# Designing a minibinder for a DUF2240 family protein

A binder for this site had to cover greasy side chains while also accommodating the charged and polar groups around them. Burying nonpolar surface is generally favorable, but taking water from a charge is costly unless a partner replaces it. The mostly helical site belonged to a DUF2240 family protein from Candidatus Methanollivieraceae, and the binder was a 70-residue helical miniprotein.

Target sequence, possibly a single domain: MDELKKIIAKVFLRKRRQITRSEFIFALSYDLRWFSKKEAEKIFEVSVRENLLEDKEGVLRTKFDFYRVDLPHDFKPEPDFDFKSKSKEEKSLDVILKRIMKEKKIDEKEAMAEINKTQEDFQGLISMEVSALLVARDMGVDIDDVLERYHKELVEKRLKSI

Starting binder: PSEEEEYEEALRKFRKALRKAKAYVESGSISRKEYLVRMFQIMDMVPYLEPSLTEQELKDVEEVIEESEN

The two are predicted to dock like this:
């Protein structure tokens, strides 16, 4: 996740704020020479899937402030950069977990145990994030801001899949 | 419990969540917080339970989701 944000930021800092898909792929493969064309296409797909890029009618925008990314002048992606999205959005689960730990004064293992138990209670059919939201709700932990943010993300994903 | 019993339990929990989410849509009888949590639960479970859902239940799911977008 953090490395992917740096890759995107490097492209957008070199280009205008609004670029096309072709320009993004060209930047990664030809301009920067970091990736093959095929790899750059995969990075684009992962970036949209992970809600880091928005593709509106052929124009790309970042879903984060790329000027705020800590981008070393000599940054290069790792040679074996894994293009699969293995980074969950750390924001939702990590935020919920830390709030449960703080408000209920339990450690991470205890909080995760409750989250895992809840996921098992739903036969593994709900996500870890939704399980965490259910646990926080049951414990009376304040998660209103997280709920609204998660909702906004889901609505945006649903609209894009049309 | 058998796979069939686990599936039936999941259906029962799904239907409870759908009923609670519909209460918000129909009357505002539950908080928005409770409604959103139940909607997210429903959205996660639907792909696995859809073959067992009635046409009315599928319409109810769509209604719950559409209301959240307003």
């Amino acid at each position: 996740m953090d490395e992917l944000k740096k890759i995107i930021a490097k492209v957008f800092l070199r280009k205008r704020r609004q670029i096309t898909r072709s320009e993004f792929i060209f930047a990664l493969s030809y301009d920067l020479r970091w990736f093959s064309k095929k790899e750059a296409e995969k990075i684009f797909e992962v970036s949209v899937r992970e809600n880091l890029l928005e593709d509106k009618e052929g124009v790309l925008r970042t879903k984060f402030d790329f000027y705020r990314v800590d981008l070393p002048h000599d940054f290069k992606p790792e040679p074996d950069f894994d293009f699969k999205s293995k980074s969950k959005e750390e924001k939702s689960l990590d935020v919920i977990l830390k709030r449960i730990m703080k408000e209920k004064k339990i450690d991470e293992k205890e909080a995760m145990a409750e989250i895992n138990k809840t996921q098992e209670d739903f036969q593994g059919l709900i996500s870890m994030e939704v399980s965490a939201l259910l646990v926080a709700r049951d414990m009376g932990v304040d998660i209103d801001d997280v709920l609204e943010r998660y909702h906004k993300e889901l609505v945006e994903k649903r609209l894009k899949s049309i | 419990p058998s796979e069939e019993e686990e599936y039936e339990e999941a259906l029962r929990k799904f239907r409870k969540a759908l009923r609670k989410a519909k209460a918000y849509v129909e009357s505002g009888s539950i908080s928005r917080k409770e409604y959103l949590v139940r909607m997210f639960q429903i959205m996660d479970m639907v792909p696995y339970l859809e073959p067992s859902l009635t046409e009315q239940e599928l319409k109810d799911v769509e209604e719950v989701i559409e209301e959240s977008e307003n």

All structures and changes in binding described here were computed, and none was measured.

At the start, the binder's second helix lay along the target's hydrophobic surface. The first helix reached target residues D121 to Q123, and the third met target H151, V155 and R158. Each mutant was built from, and compared with, the best design so far.

## E9Q

E9Q left predicted binding about the same. Binder E9, in the first helix, only grazed target Q123, and glutamine did likewise, while the neighboring A10 lost its contact with Q123. Charge seemed to matter little at such a peripheral position, and the starting design stayed in place.

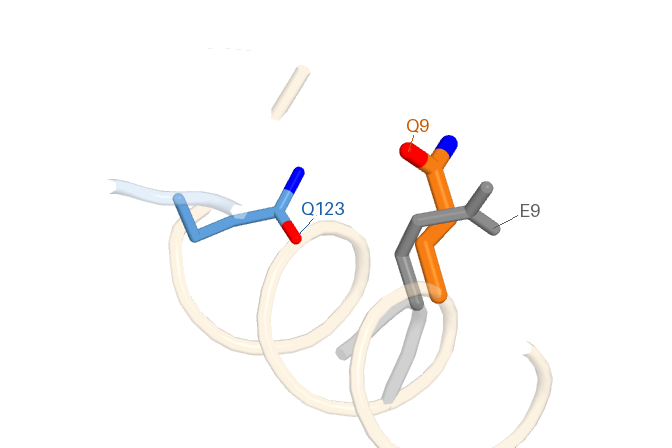
E9Q near target Q123, with the old side chain in gray, the new one in orange and the target in blue. Dashes in these pictures mark polar contacts in a single prediction; a bond that most other predictions lack is treated as absent in the text.

## E34W

With E34W, predicted binding was much weaker. Binder E34, in the second helix, had formed a salt bridge with target R137, and the mutant could not be placed on the target with confidence. Tryptophan removed the negative charge and added a bulky ring, either of which could have hurt. It was not kept.

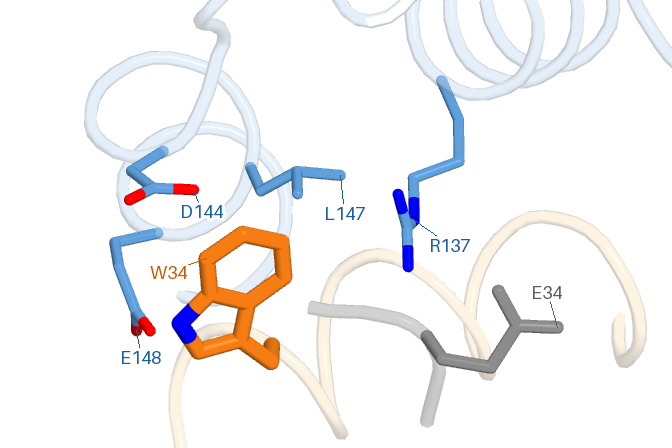
E34W overlaid on the earlier pose, with target R137, D144, L147 and E148.

## D44Y

D44Y also weakened predicted binding greatly. Binder D44, in the second helix, had rested against target I126 and hydrogen-bonded to both the backbone and side chain of S127. A short carboxylate suits such a polar spot, and tyrosine probably could not reproduce its geometry. No reliable pose emerged, and aspartate stayed.

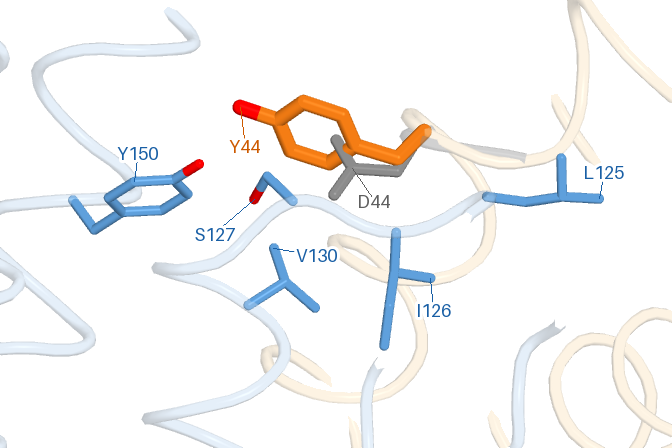
D44Y overlaid on the earlier pose, with target L125, I126, S127, V130 and Y150.

## F40I

Predicted binding fell sharply with F40I. From the middle of the second helix, binder F40 had nestled among target V130, L133, L147, Y150, H151 and L154. Isoleucine is hydrophobic too, but it is shorter and branched, and probably could not fill the space of a flat ring. The mutant's placement was uncertain, and it was discarded.

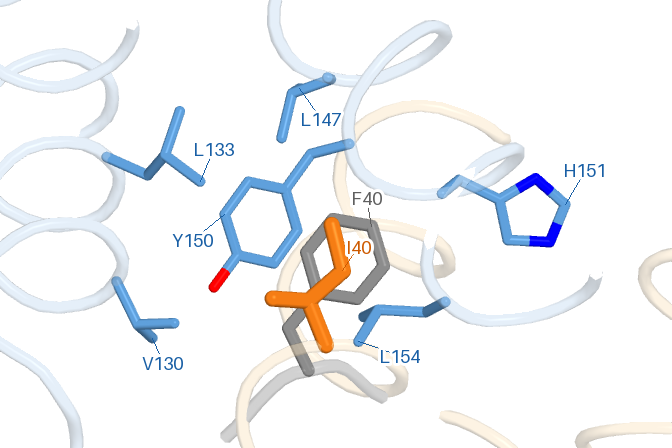
F40I among target V130, L133, L147, Y150, H151 and L154.

## V37L

V37L strengthened predicted binding and became the best design so far. Binder V37, one helical turn from F40, had touched target L134 and L147. Leucine kept those contacts and also reached L133 and R137. Its extra length probably filled space that valine left open, and leucine generally favors a helix more than valine does.

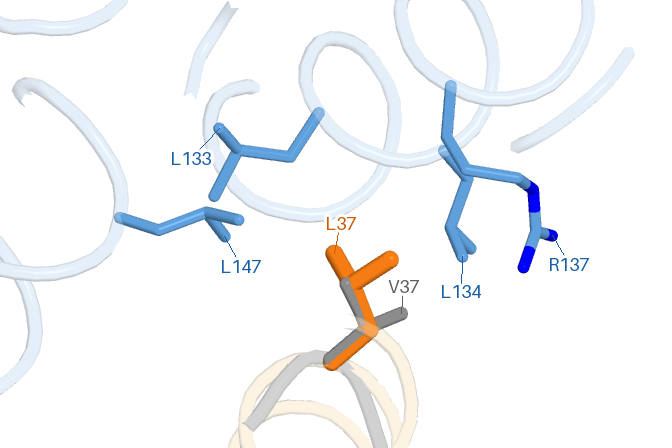
V37L with target L133, L134, R137 and L147, the old binder overlaid on the new pose.

## P47V

P47V made no appreciable difference to predicted binding. The backbone of binder P47, in the second helix, had hydrogen-bonded to target S22, away from the main site. Valine made no persistent contact, although binder L49 now touched target L125. These small changes may have offset each other, and proline was retained.

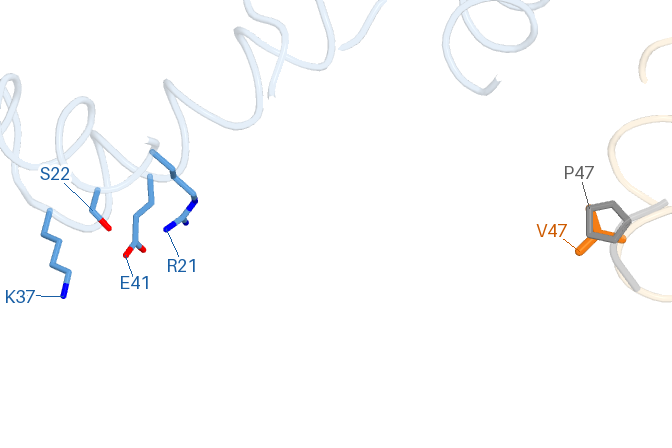
P47V near target R21, S22, K37 and E41.

## K33I/E34I

The double mutant K33I/E34I had far weaker predicted binding. In the second helix, binder K33 had paired with target D144 and lain against L147, while E34 had paired with R137. Isoleucines could make neither salt bridge, and no dependable pose was found. Lost charge pairing was a plausible cause, but the two mutations could not be judged separately. Both were dropped.

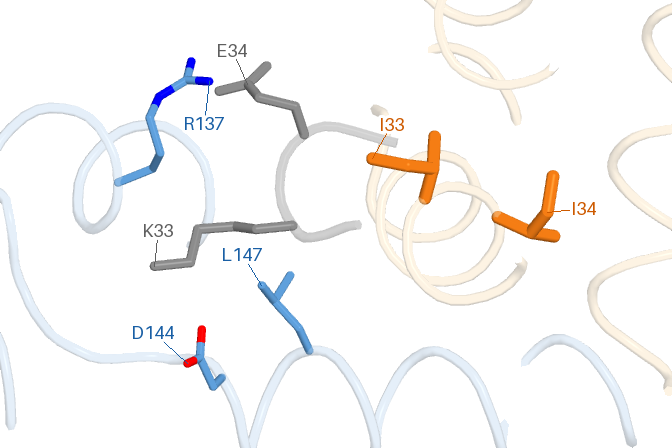
K33I/E34I overlaid on the earlier pose, with target R137, D144 and L147.

## E34W/I65Y

For E34W/I65Y, predicted binding was again much weaker, so neither mutation was adopted. Binder E34 had paired with target R137, and I65, in the third helix, had leaned on target R158. The mutant had no trustworthy pose. Because E34W alone had already caused a large loss, this result said little about tyrosine at position 65.

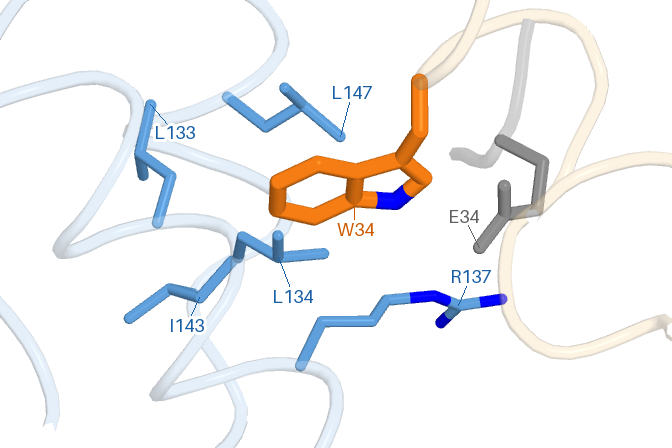
E34W with target L133, L134, R137, I143 and L147.

## L37I/R38Y

L37I/R38Y gave much weaker predicted binding and was set aside. Binder L37 had packed against target L133, L134, R137 and L147, while R38 sat near the like charge of R137. The mutant adopted a different pose, with I37 against target V130, L147, Y150, H151 and L154, much of the pocket F40 had occupied, and Y38 against V130 and L134. Any relief of charge repulsion apparently did not make up for the altered fit, though which mutation moved the binder was unclear.

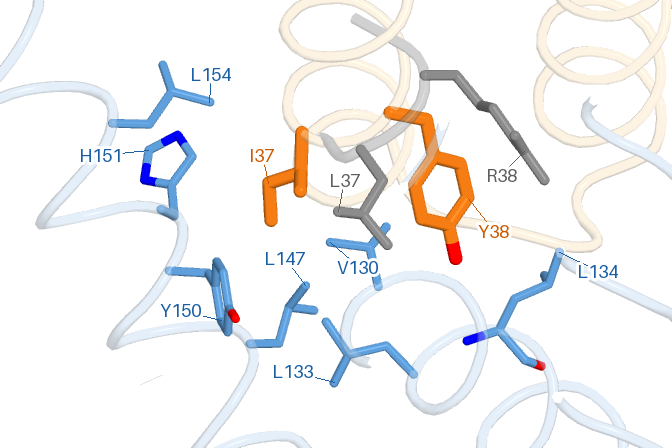
L37I/R38Y with target V130, L133, L134, L147, Y150, H151 and L154, the old binder overlaid on the new pose.

## E6F

Predicted binding was essentially unchanged by E6F. Binder E6, early in the first helix, had touched target Q123, and phenylalanine touched both Q123 and L125. The added hydrophobic contact may have been too exposed to count for much, and the mutation was not carried forward.

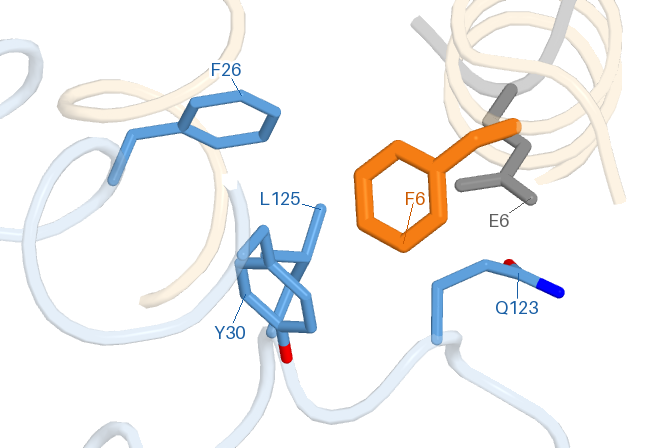
E6F near target F26, Y30, Q123 and L125.

## E6K/M39L

E6K/M39L produced stronger predicted binding and became the best design so far. Binder K6 touched target Q123 as glutamate had, and L39, in the second helix, only brushed target H151, as methionine had.

Elsewhere, binder K13 traded its hydrogen bond to the backbone of target D121 for packing against that residue. Binder L49 gained contact with target L125, and binder S68 lost a hydrogen bond to H151. These shifts did not clearly explain the gain, and neither mutation could be credited alone.

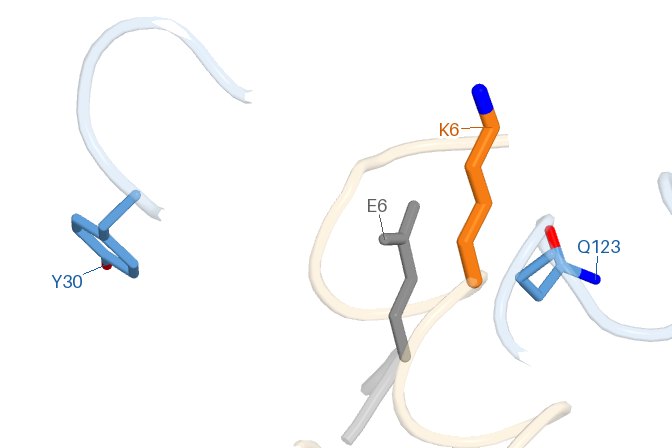
E6K near target Y30 and Q123.

## Q41I

With Q41I, predicted binding grew stronger, and this mutant took over as the best design so far. Binder Q41, in the second helix, had lain against target F122 and L134, and isoleucine kept the same partners. The likely benefit was replacing a polar amide with hydrocarbon between nonpolar neighbors. Binder K33 stopped packing against target D144 but kept the salt bridge.

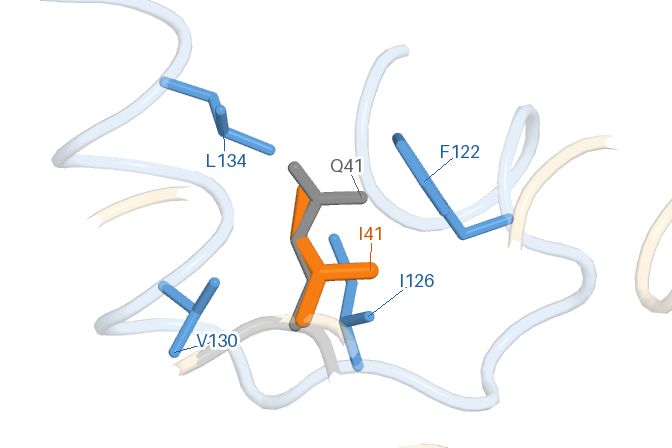
Q41I among target F122, I126, V130 and L134.

## F40K/S68A

A large drop in predicted binding followed F40K/S68A, which was not kept. Binder K40 touched only target V130 and Y150, giving up the contacts F40 had made with L133, L147, H151 and L154. In the third helix, A68 kept the backbone hydrogen bond to target H151 but lost serine's packing against it.

Binder R32 gained a hydrogen bond to H151 and binder E69 gained packing against target R158, without making up the loss. Putting a charge in the hydrophobic pocket was the likelier cause, given F40I, although S68A was never tested alone.

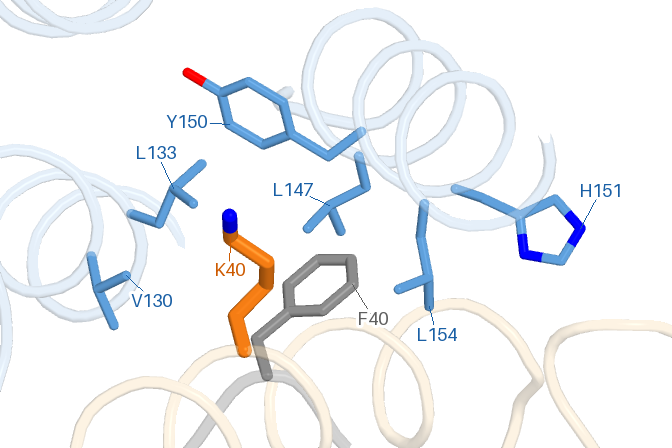
F40K among target V130, L133, L147, Y150, H151 and L154.

## K6Q/E34V

K6Q/E34V weakened predicted binding and was dropped. Binder Q6 only skimmed target Q123, where lysine had packed, and V34 made no lasting contact in place of the salt bridge to target R137. Every mutant lacking E34 had now fared worse, suggesting that the bridge mattered, though K6Q may have contributed here.

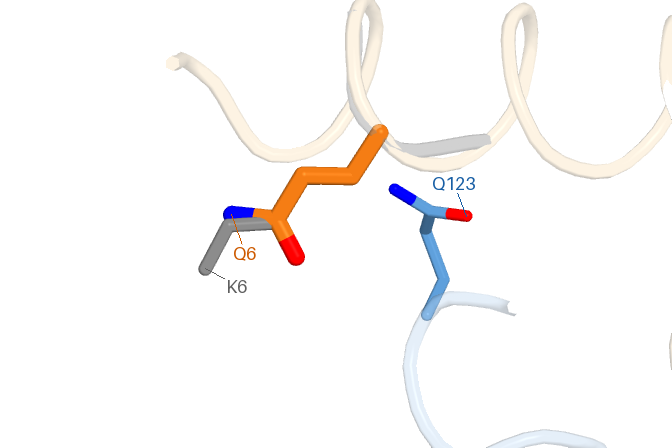
K6Q beside target Q123, the old binder overlaid on the new pose.

## L36F

L36F left predicted binding roughly level. Binder L36, in the second helix, had touched target H151, and phenylalanine extended to L147 and E148 as well. Meanwhile, binder S68 lost its packing against H151, so the ring may have redistributed contact more than improved it. Leucine stayed.

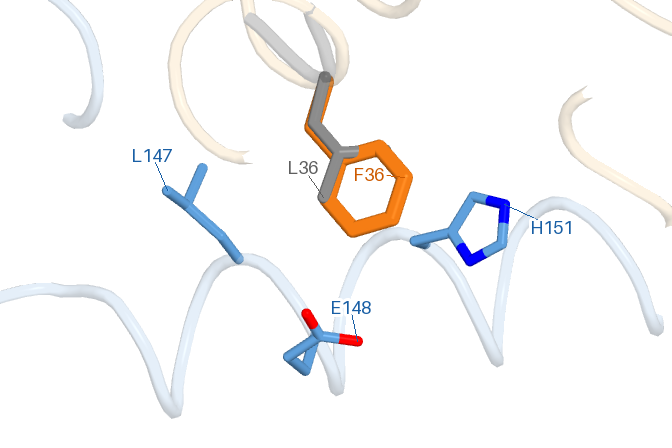
L36F beside target L147, E148 and H151.

## A10D/K13R

Predicted binding was weaker for A10D/K13R, and neither of these first-helix mutations was retained. Binder D10 kept alanine's contact with target Q123 and added L125. Binder R13 kept lysine's contacts with target D121 and F122 and added a hydrogen bond to the D121 backbone. The extra contacts did not account for the loss. Placing a carboxylate against a leucine may have been costly, but that mutation was not isolated.

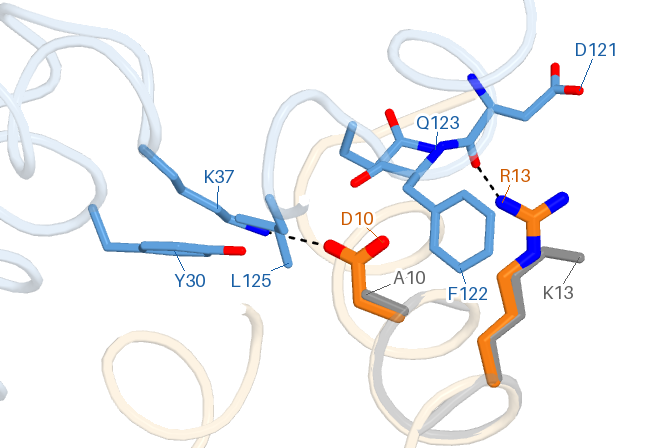
A10D/K13R with target Y30, K37, D121, F122, Q123 and L125, the old binder overlaid on the new pose.

## F40W

F40W made predicted binding far weaker, and phenylalanine remained. Binder W40 touched target V130, Y150 and L154 but lost L133, L147 and H151. The larger ring probably could not seat as deeply. Together with F40I, this suggested that the pocket selected for shape as well as hydrophobicity.

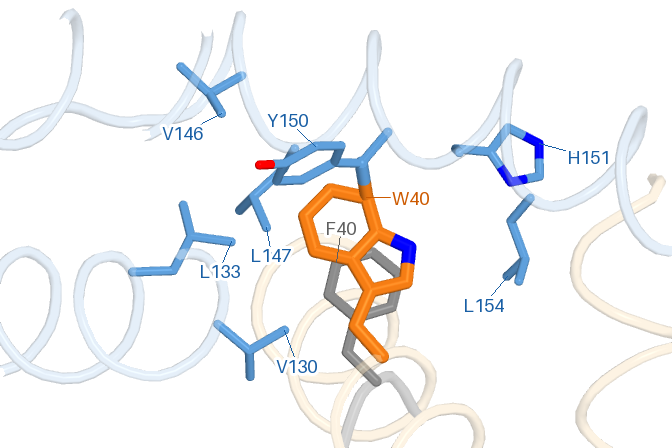
F40W among target V130, L133, V146, L147, Y150, H151 and L154.

## The final design

The best design overall carried E6K/V37L/M39L/Q41I. Its predicted binding was much stronger than that of the starting binder, and its interface was modelled with confidence.

Final binder: PSEEEKYEEALRKFRKALRKAKAYVESGSISRKEYLLRLFIIMDMVPYLEPSLTEQELKDVEEVIEESEN

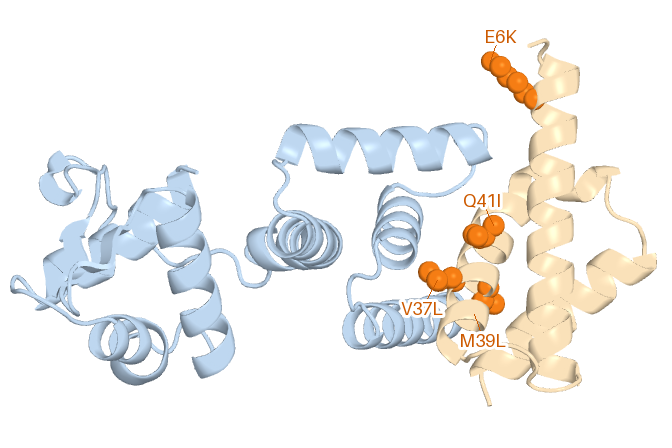
The final complex, with the target in pale blue, the binder in pale orange and the side chains that differ from the start as orange spheres.

## What this target wants from a binder

The predictions favored a closely fitted hydrophobic face on the binder's second helix. Phenylalanine at position 40 suited the pocket formed by target V130, L133, L147, Y150, H151 and L154. Beside it, leucine was favored at 37, reaching target L133 and L134, and isoleucine at 41, against target F122 and L134.

Around that core, the predictions favored keeping binder D44 for hydrogen bonds to target S127 and binder E34 opposite target R137. Binder K33 paired with target D144 but was never varied alone, and the bridges from binder R32 to target E148 and binder E69 to target R158 went untested. K6 and L39 were supported only as a pair.

The predictions disfavored smaller, larger or charged replacements for F40, bulky aromatics in place of E34 or D44, and combinations that removed the flanking salt bridges. Larger rings at positions 6 and 36 added contacts with no predicted gain, so matching each side chain to its surroundings appeared to matter more than simply touching more of the target.